Scientist: The site on this bacterial HTH ArsR-type domain-containing protein mixes greasy helical surface with charged side chains. How does a minibinder cover the one while accommodating the other?

The target sequence is MDLATKIFKAVANERRVKIIRMFGKKDEMTVNNIADELNLSLPSVSKHLLKLENVGLLKKRQTSKWIYYSLNLDKNKRINFAILKICKESR

The 85-residue starting binder is QEEYIPFYKEEEDDDGNKKLVQIVNLPLLPEVRDAFAFVFNKAIKNGKPATVTFEVDGKKVTISYDGSTLTVSADGKTVTLSDNQ

Backbone model:
Amino acid sequence: MDLATKIFKAVANERRVKIIRMFGKKDEMTVNNIADELNLSLPSVSKHLLKLENVGLLKKRQTSKWIYYSLNLDKNKRINFAILKICKESR
Amino acid sequence: QEEYIPFYKEEEDDDGNKKLVQIVNLPLLPEVRDAFAFVFNKAIKNGKPATVTFEVDGKKVTISYDGSTLTVSADGKTVTLSDNQ
């Protein structure tokens, strides 16, 4: 299965699209931030974030206390960048 | 700098071997991107399935999204994508 198909499978879930839409360009969020905002369980959000990070739509930064997620805005990954724009309604 | 979105499904031959078969290969053109954005936005906004049919290179393409499953059809071939979540 190629990368583009994996990315579309990851965004074929409305909860994951809603998660992507929560992020601004510079925003970082924890699992708790997202779970509170969407009224979803921590395990559910954690699984969604991992799936998005695994296909390169999100990136993570770990500190001693927290894991922070953010959009992966690498324009050199043109398919990833295009799919992020699709999810955020960037017409 | 045209890029394509290939959609594959996994098939099993008579010997139990798995292979990927390309079902449809969509160019990543503005109209294709707009179609995906439309169905994602409509389905999420309305909480209901959304479908769009458009034409690319003289071929009819249909895209459906219901919030859990993405379906892409072209040339009588269909790919269904979900992670069962």

Colleague: These structures and outcomes are all computed predictions, so real binding may differ. At the start, the binder's strands and helix bring nonpolar side chains to the target's Phe8, Val11 and Ile86, while salt bridges form around them.

Scientist: The first trial pairs L20F with Y65M. Binder Leu20 grazes target Met1, while Tyr65 rests on target Ala12 and hydrogen-bonds to the Glu14 backbone. Where does this variant stand in predicted binding?

Colleague: Behind the starting design. It has no reliable placement on the target, so its contacts are unknown. Losing the ring at 65 may hurt, but the bulkier Phe20 could also be responsible.

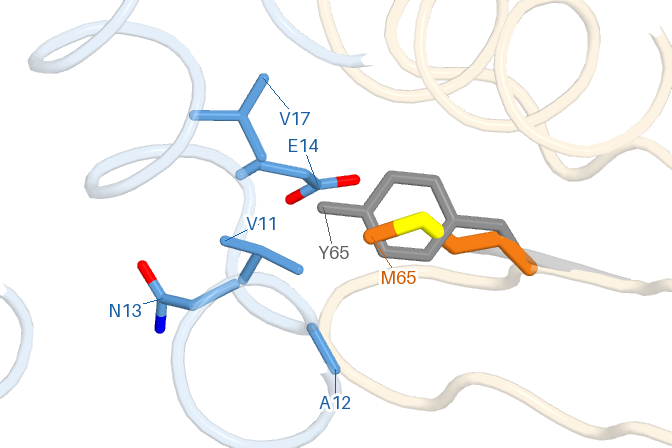
Y65M near target Ala12, Asn13 and Glu14, with the old side chain gray, the new one orange and target residues blue. The close-ups each come from a single predicted structure, whose polar contacts are dashed; the text goes by what most predictions agree on, which may be fewer bonds.

Scientist: Next come I44Y and T69W. Ile44, on the binder's helix, meets target Glu14 and Val17, and loop residue Thr69 brushes target Ala12. How is the interaction expected to change?

Colleague: It is predicted to diminish, and the complex is too uncertain to read. Both edits introduce large rings, so crowding at either position is plausible.

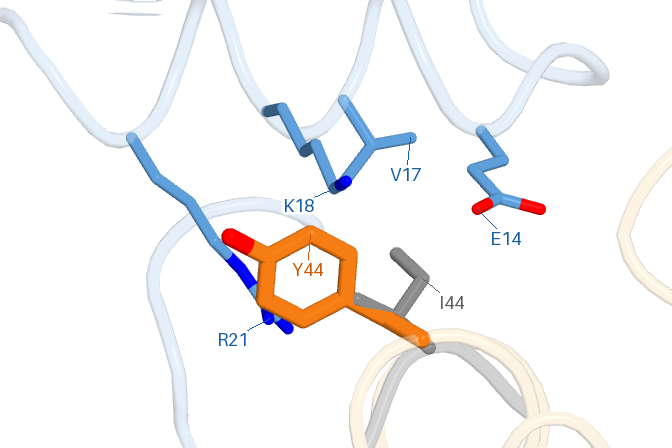
I44Y beside target Glu14, Val17, Lys18 and Arg21.

Scientist: Binder Asp83, in a loop, forms salt bridges with target Arg16 and Lys51. Is D83W a stronger binder?

Colleague: No, it is predicted to be weaker, with no dependable binding arrangement. Tryptophan cannot pair with those positive charges, so the lost carboxylate is a likely cause, perhaps along with the added bulk.

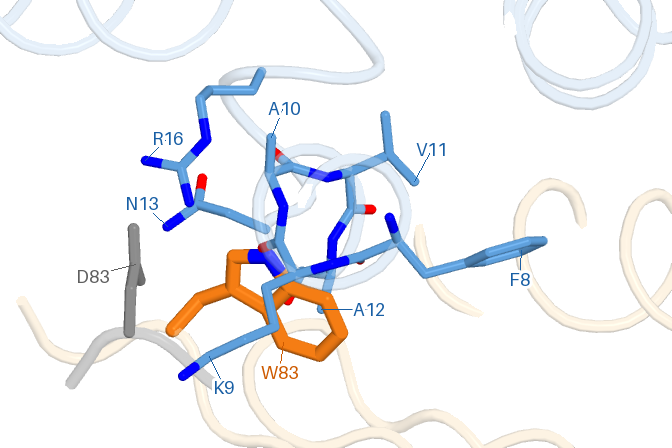
D83W laid onto the earlier design's pose, near target Lys9, Asn13 and Arg16.

Scientist: Phe40, on the binder's helix, lies against target Val11 and Ile86, and Ser68 only skims target Ala12. Would binding be better or worse after F40E and S68K?

Colleague: Worse, by prediction, and no clear docking emerges. Burying a charge against valine and isoleucine should be costly, although Lys68 may share the blame.

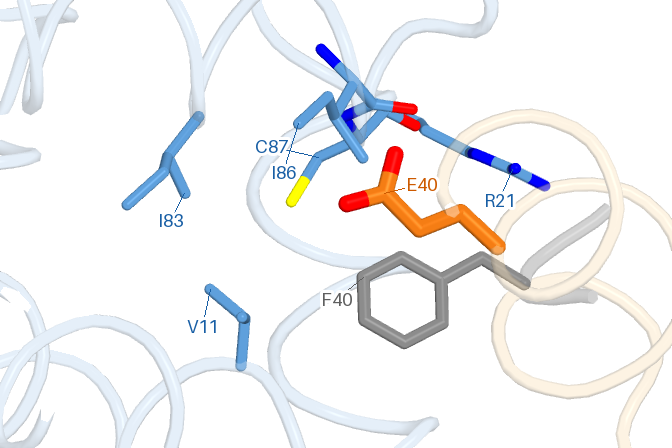
F40E laid onto the earlier design's pose, near target Val11, Ile86 and Cys87.

Scientist: Leu81, on a binder strand, contacts target Thr5, Phe8 and Lys9. Where does L81Q stand?

Colleague: Its predicted binding falls behind the running best, still the starting design, and its position on the target is uncertain. Glutamine is similar in size but polar, which suggests this patch needs hydrocarbon.

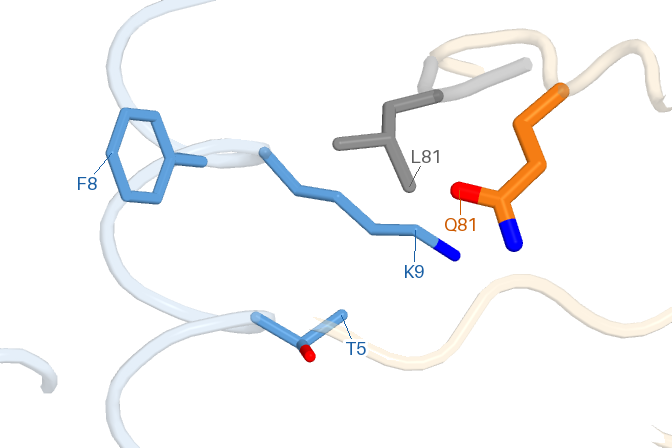
L81Q with target Thr5, Phe8 and Lys9.

Scientist: Now take R33E with T69S. Arg33, on the binder's helix, leans on target Ile86, and Thr69 has that light contact with target Ala12. What happens to the interaction?

Colleague: It is greatly enhanced in the prediction, and both edits carry forward. Glu33 touches target Ala82 as well as Ile86, while Ser69 still just brushes Ala12. Binder Leu28 gains contact with target Arg78, Phe40 reaches target Cys87, and Asp83 hydrogen-bonds to target Asn13. A negative charge may suit a helix bearing the target's Arg78 and Lys85, but neither edit is tested alone.

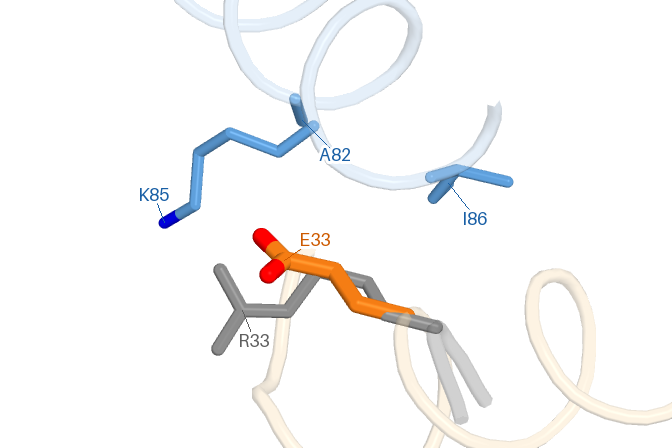
R33E beside target Ala82, Lys85 and Ile86.

Scientist: Leu70, on a binder strand, touches target Phe8. Does L70F make a stronger binder?

Colleague: No, a far weaker one is predicted. Phe70 meets target Ala12 instead of Phe8, and binder Ala37 loses contact with target Ile86. The rigid ring may fit poorly and shift the neighboring packing.

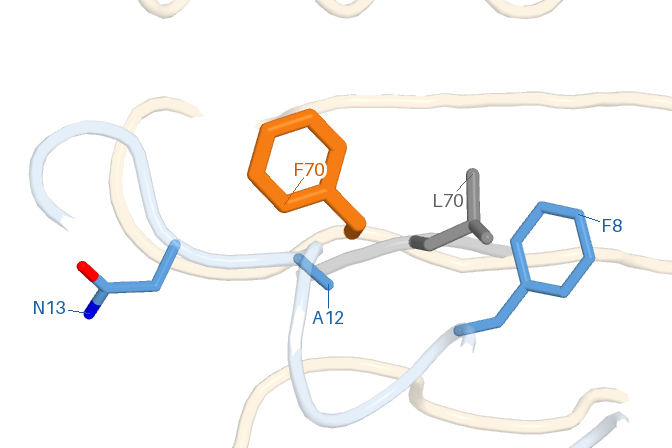
L70F near target Phe8, Ala12 and Asn13.

Scientist: Consider F7V with Y65Q. Binder Phe7 sits against target Phe8, while Tyr65 covers target Ala12 and now hydrogen-bonds to the backbone of Ala12 and Glu14. Better or worse?

Colleague: Much worse in predicted binding, with no trustworthy placement. Each edit removes an aromatic ring from the interface, and either loss could explain it.

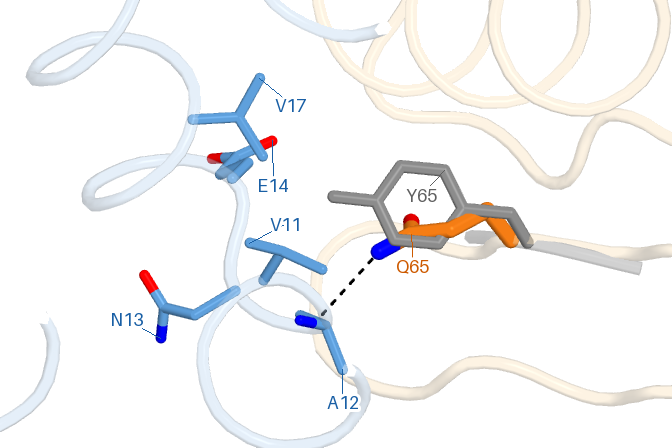
Y65Q near target Ala12, Asn13 and Glu14.

Scientist: Then F7M comes with N41R. Besides binder Phe7's contact with target Phe8, this concerns Asn41 on the binder's helix, which hydrogen-bonds to target Arg21. Where does the pair stand?

Colleague: Far behind the running best in predicted binding. Met7 keeps the Phe8 contact, but binder Leu81 loses it. Arg41 lies against target Ser90 without the bond to Arg21. Like charges may repel there, though the ring lost at 7 could matter too.

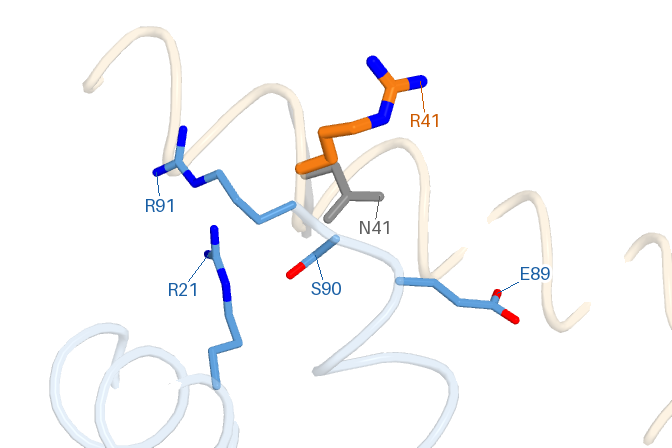
N41R among target Arg21, Glu89, Ser90 and Arg91.

Scientist: Y65F removes only the hydroxyl from binder Tyr65, the strand residue that covers target Ala12 and bonds to the Ala12 and Glu14 backbone. How does that alter the interaction?

Colleague: It is predicted to be enhanced, so Phe65 joins the running best. The ring lies along target Ala12, Asn13 and Glu14. Some contacts disappear, including binder Phe40's with target Cys87 and the backbone bonds from binder Tyr8 to target Thr5 and binder Ser68 to target Ala12. The ring seems to be the useful part, and the hydroxyl may not repay the cost of shedding water.

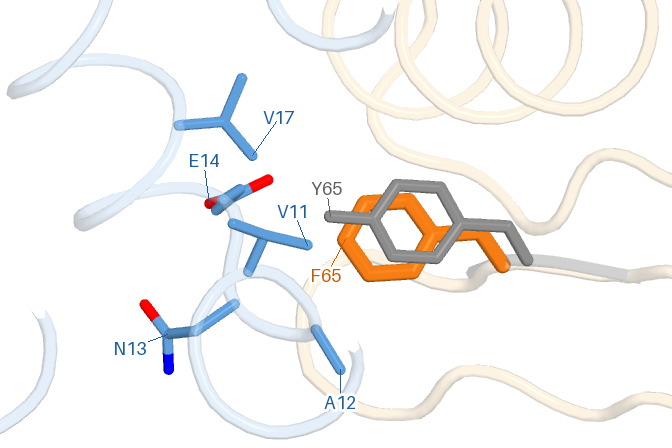
Y65F alongside target Ala12, Asn13 and Glu14.

Scientist: The binder's own Lys9, on its first strand, has no consistent contact with the target. Is K9A a stronger binder?

Colleague: No, it is expected to bind about as well, and the running best stays. Ala9 also makes no lasting contact, which fits a position outside the interface, although binder Gln1 gains a backbone hydrogen bond to target Arg78.

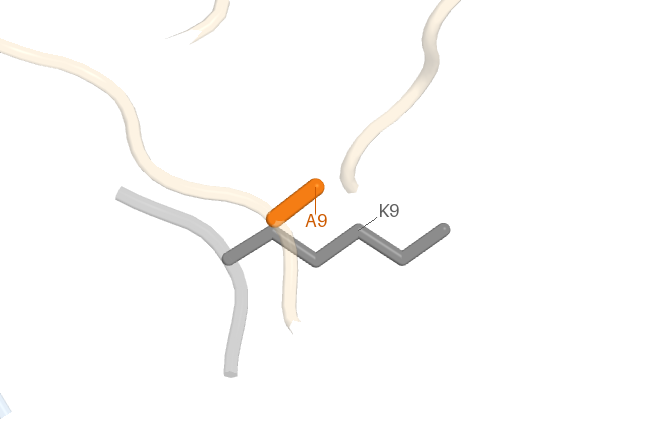
K9A, with no target residue close enough to be drawn.

Scientist: Suppose K9A comes with D15N, in a binder loop. Neither old residue holds a contact with the target. Would binding be better or worse?

Colleague: Better, the prediction says, and both edits are kept. Neither new residue engages the target, but binder Lys45 gains hydrogen bonds to the side chain and backbone of target Ser90. Since K9A alone is level, D15N seems to make the difference, at least alongside Ala9. The contacts don't reveal how.

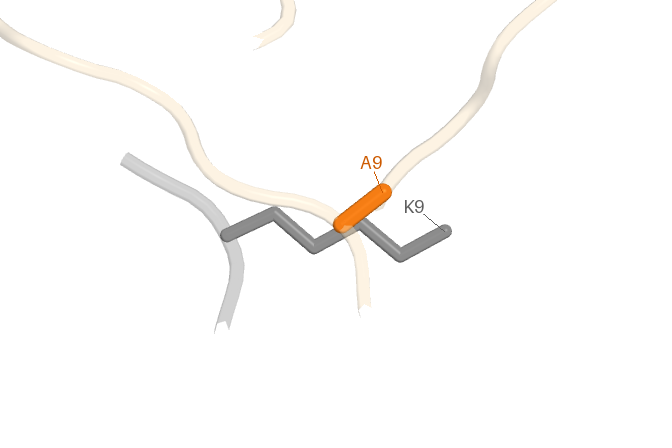
K9A in the variant that also carries D15N, with no target residue near enough to show.

Scientist: Next is N41R with I44W. Binder Asn41 now hydrogen-bonds to target Arg21, Ser90 and the backbone of Lys88 and Ser90, and touches Glu89. Ile44 meets target Glu14 and Val17. Where does this variant stand?

Colleague: Its predicted binding is far behind the running best. Arg41 touches target Ser90 and Arg91 without those bonds, and Trp44 keeps Glu14 but loses Val17. Binder Asp83 gains polar contacts with target Asn13 and Lys51, but Pro6 loses target Asp2 and Thr5, and Leu28 loses its backbone bond to target Arg78. Both replacements may be too large.

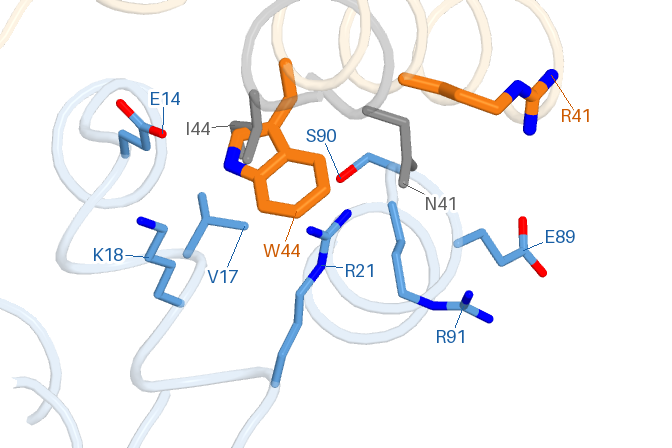
N41R and I44W near target Glu14, Val17, Arg21, Ser90 and Arg91.

Scientist: F36M with N41T changes that same asparagine, along with binder Phe36, which spans target Phe8 and Ile86 from the helix. What does that do to the interaction?

Colleague: It is predicted to diminish greatly. Met36 retains both partners, while Thr41 keeps only the bond to target Arg21. Binder Glu33 gains target Ile86, but Pro6 and Leu28 suffer the same losses as before. Asparagine's amide may reach the target's terminal loop in a way neither threonine nor arginine can, though Met36 could contribute to the drop.

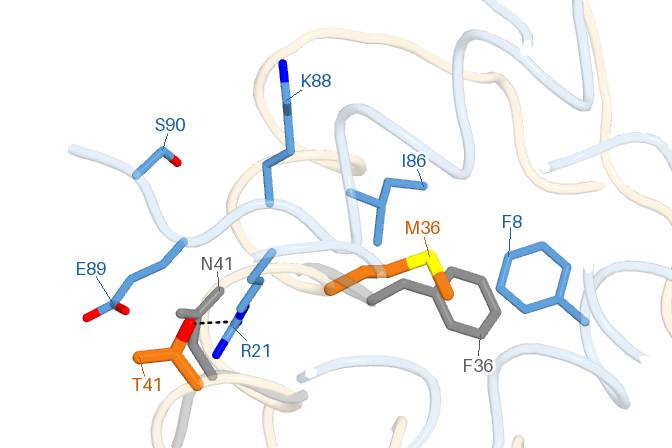
N41T and F36M with target Phe8, Arg21, Ile86, Lys88 and Ser90.

Scientist: Pro6, on the binder's first strand, rests against target Asp2 and makes a backbone hydrogen bond to Thr5. Is P6V stronger?

Colleague: No, it is modelled as weaker. Val6 keeps the Thr5 bond but not the Asp2 contact. Binder Glu33 also loses its packing with target Lys85, and Lys45 its bond to the target's Ser90 backbone. Proline's rigid ring may help position this strand.

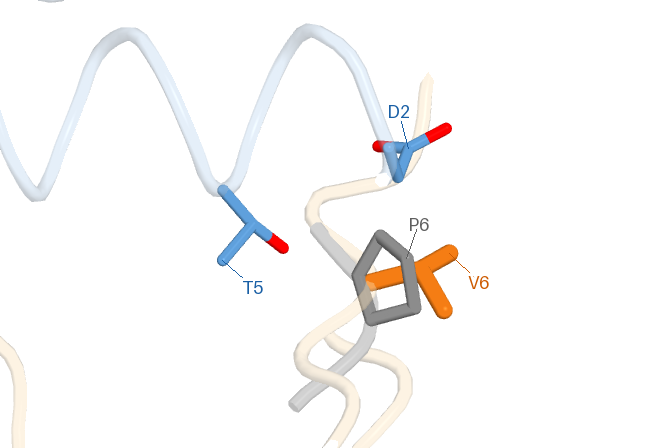
P6V beside target Asp2 and Thr5.

Scientist: What about L28M with L70M? Leu28, in a binder loop, nestles among target Phe8, Ile79 and Ala82, with a backbone bond to Arg78. Leu70 now only grazes target Phe8 and Ala12. Better or worse?

Colleague: Worse, according to the prediction. Met70 settles against target Phe8 and binder Phe65 gains target Glu14, but Met28 merely skims target Ala82 and Ile86. Binder Glu33 loses its packing with target Ala82 and Lys85, and Asp34 its salt bridge to Lys85. Branched leucine probably fills the space at 28 better, though the edits aren't separated.

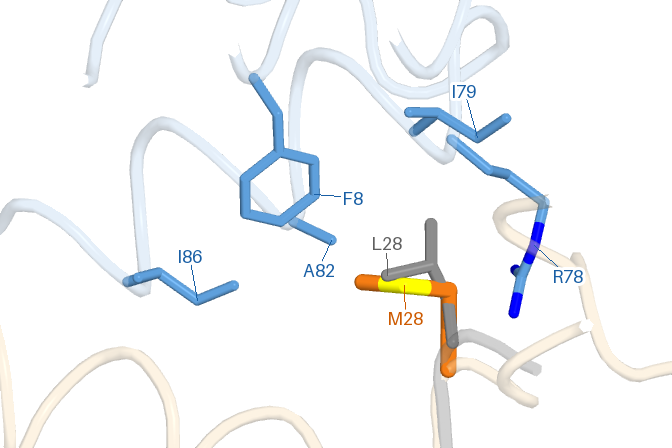
L28M near target Phe8, Arg78, Ile79, Ala82 and Ile86.

Scientist: Which design is best overall?

Colleague: The one carrying K9A, D15N, R33E, Y65F and T69S. It is predicted to bind far better than the start, with a confidently modelled interface.

Its sequence is QEEYIPFYAEEEDDNGNKKLVQIVNLPLLPEVEDAFAFVFNKAIKNGKPATVTFEVDGKKVTISFDGSSLTVSADGKTVTLSDNQ

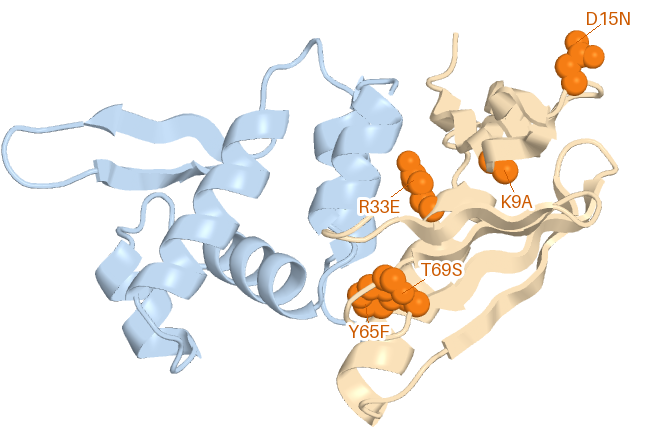
The final complex, with the target pale blue, the binder pale orange and side chains that differ from the start as orange spheres.

Scientist: So what does this target want from a binder?

Colleague: The predictions favor a closely fitted nonpolar center. Binder Leu28, Phe36 and Leu81 surround target Phe8, Phe40 covers target Val11 and Ile86, and Ile44 meets target Val17. At 65 they favor a ring without a hydroxyl, and at 6, proline. Around the edge, they favor binder acids facing target bases, with Glu33 and Asp34 at Lys85 and Asp83 at Arg16. They also favor a compact amide at 41, bonding to target Arg21 and the loop around Ser90.

The clearest things to avoid are glutamine at 81, phenylalanine at 70 and tryptophan at 83. Charge at 40, large rings at 44 and replacements for Phe7, Leu28, Phe36 or Asn41 also look unfavorable, though that evidence comes only from paired edits.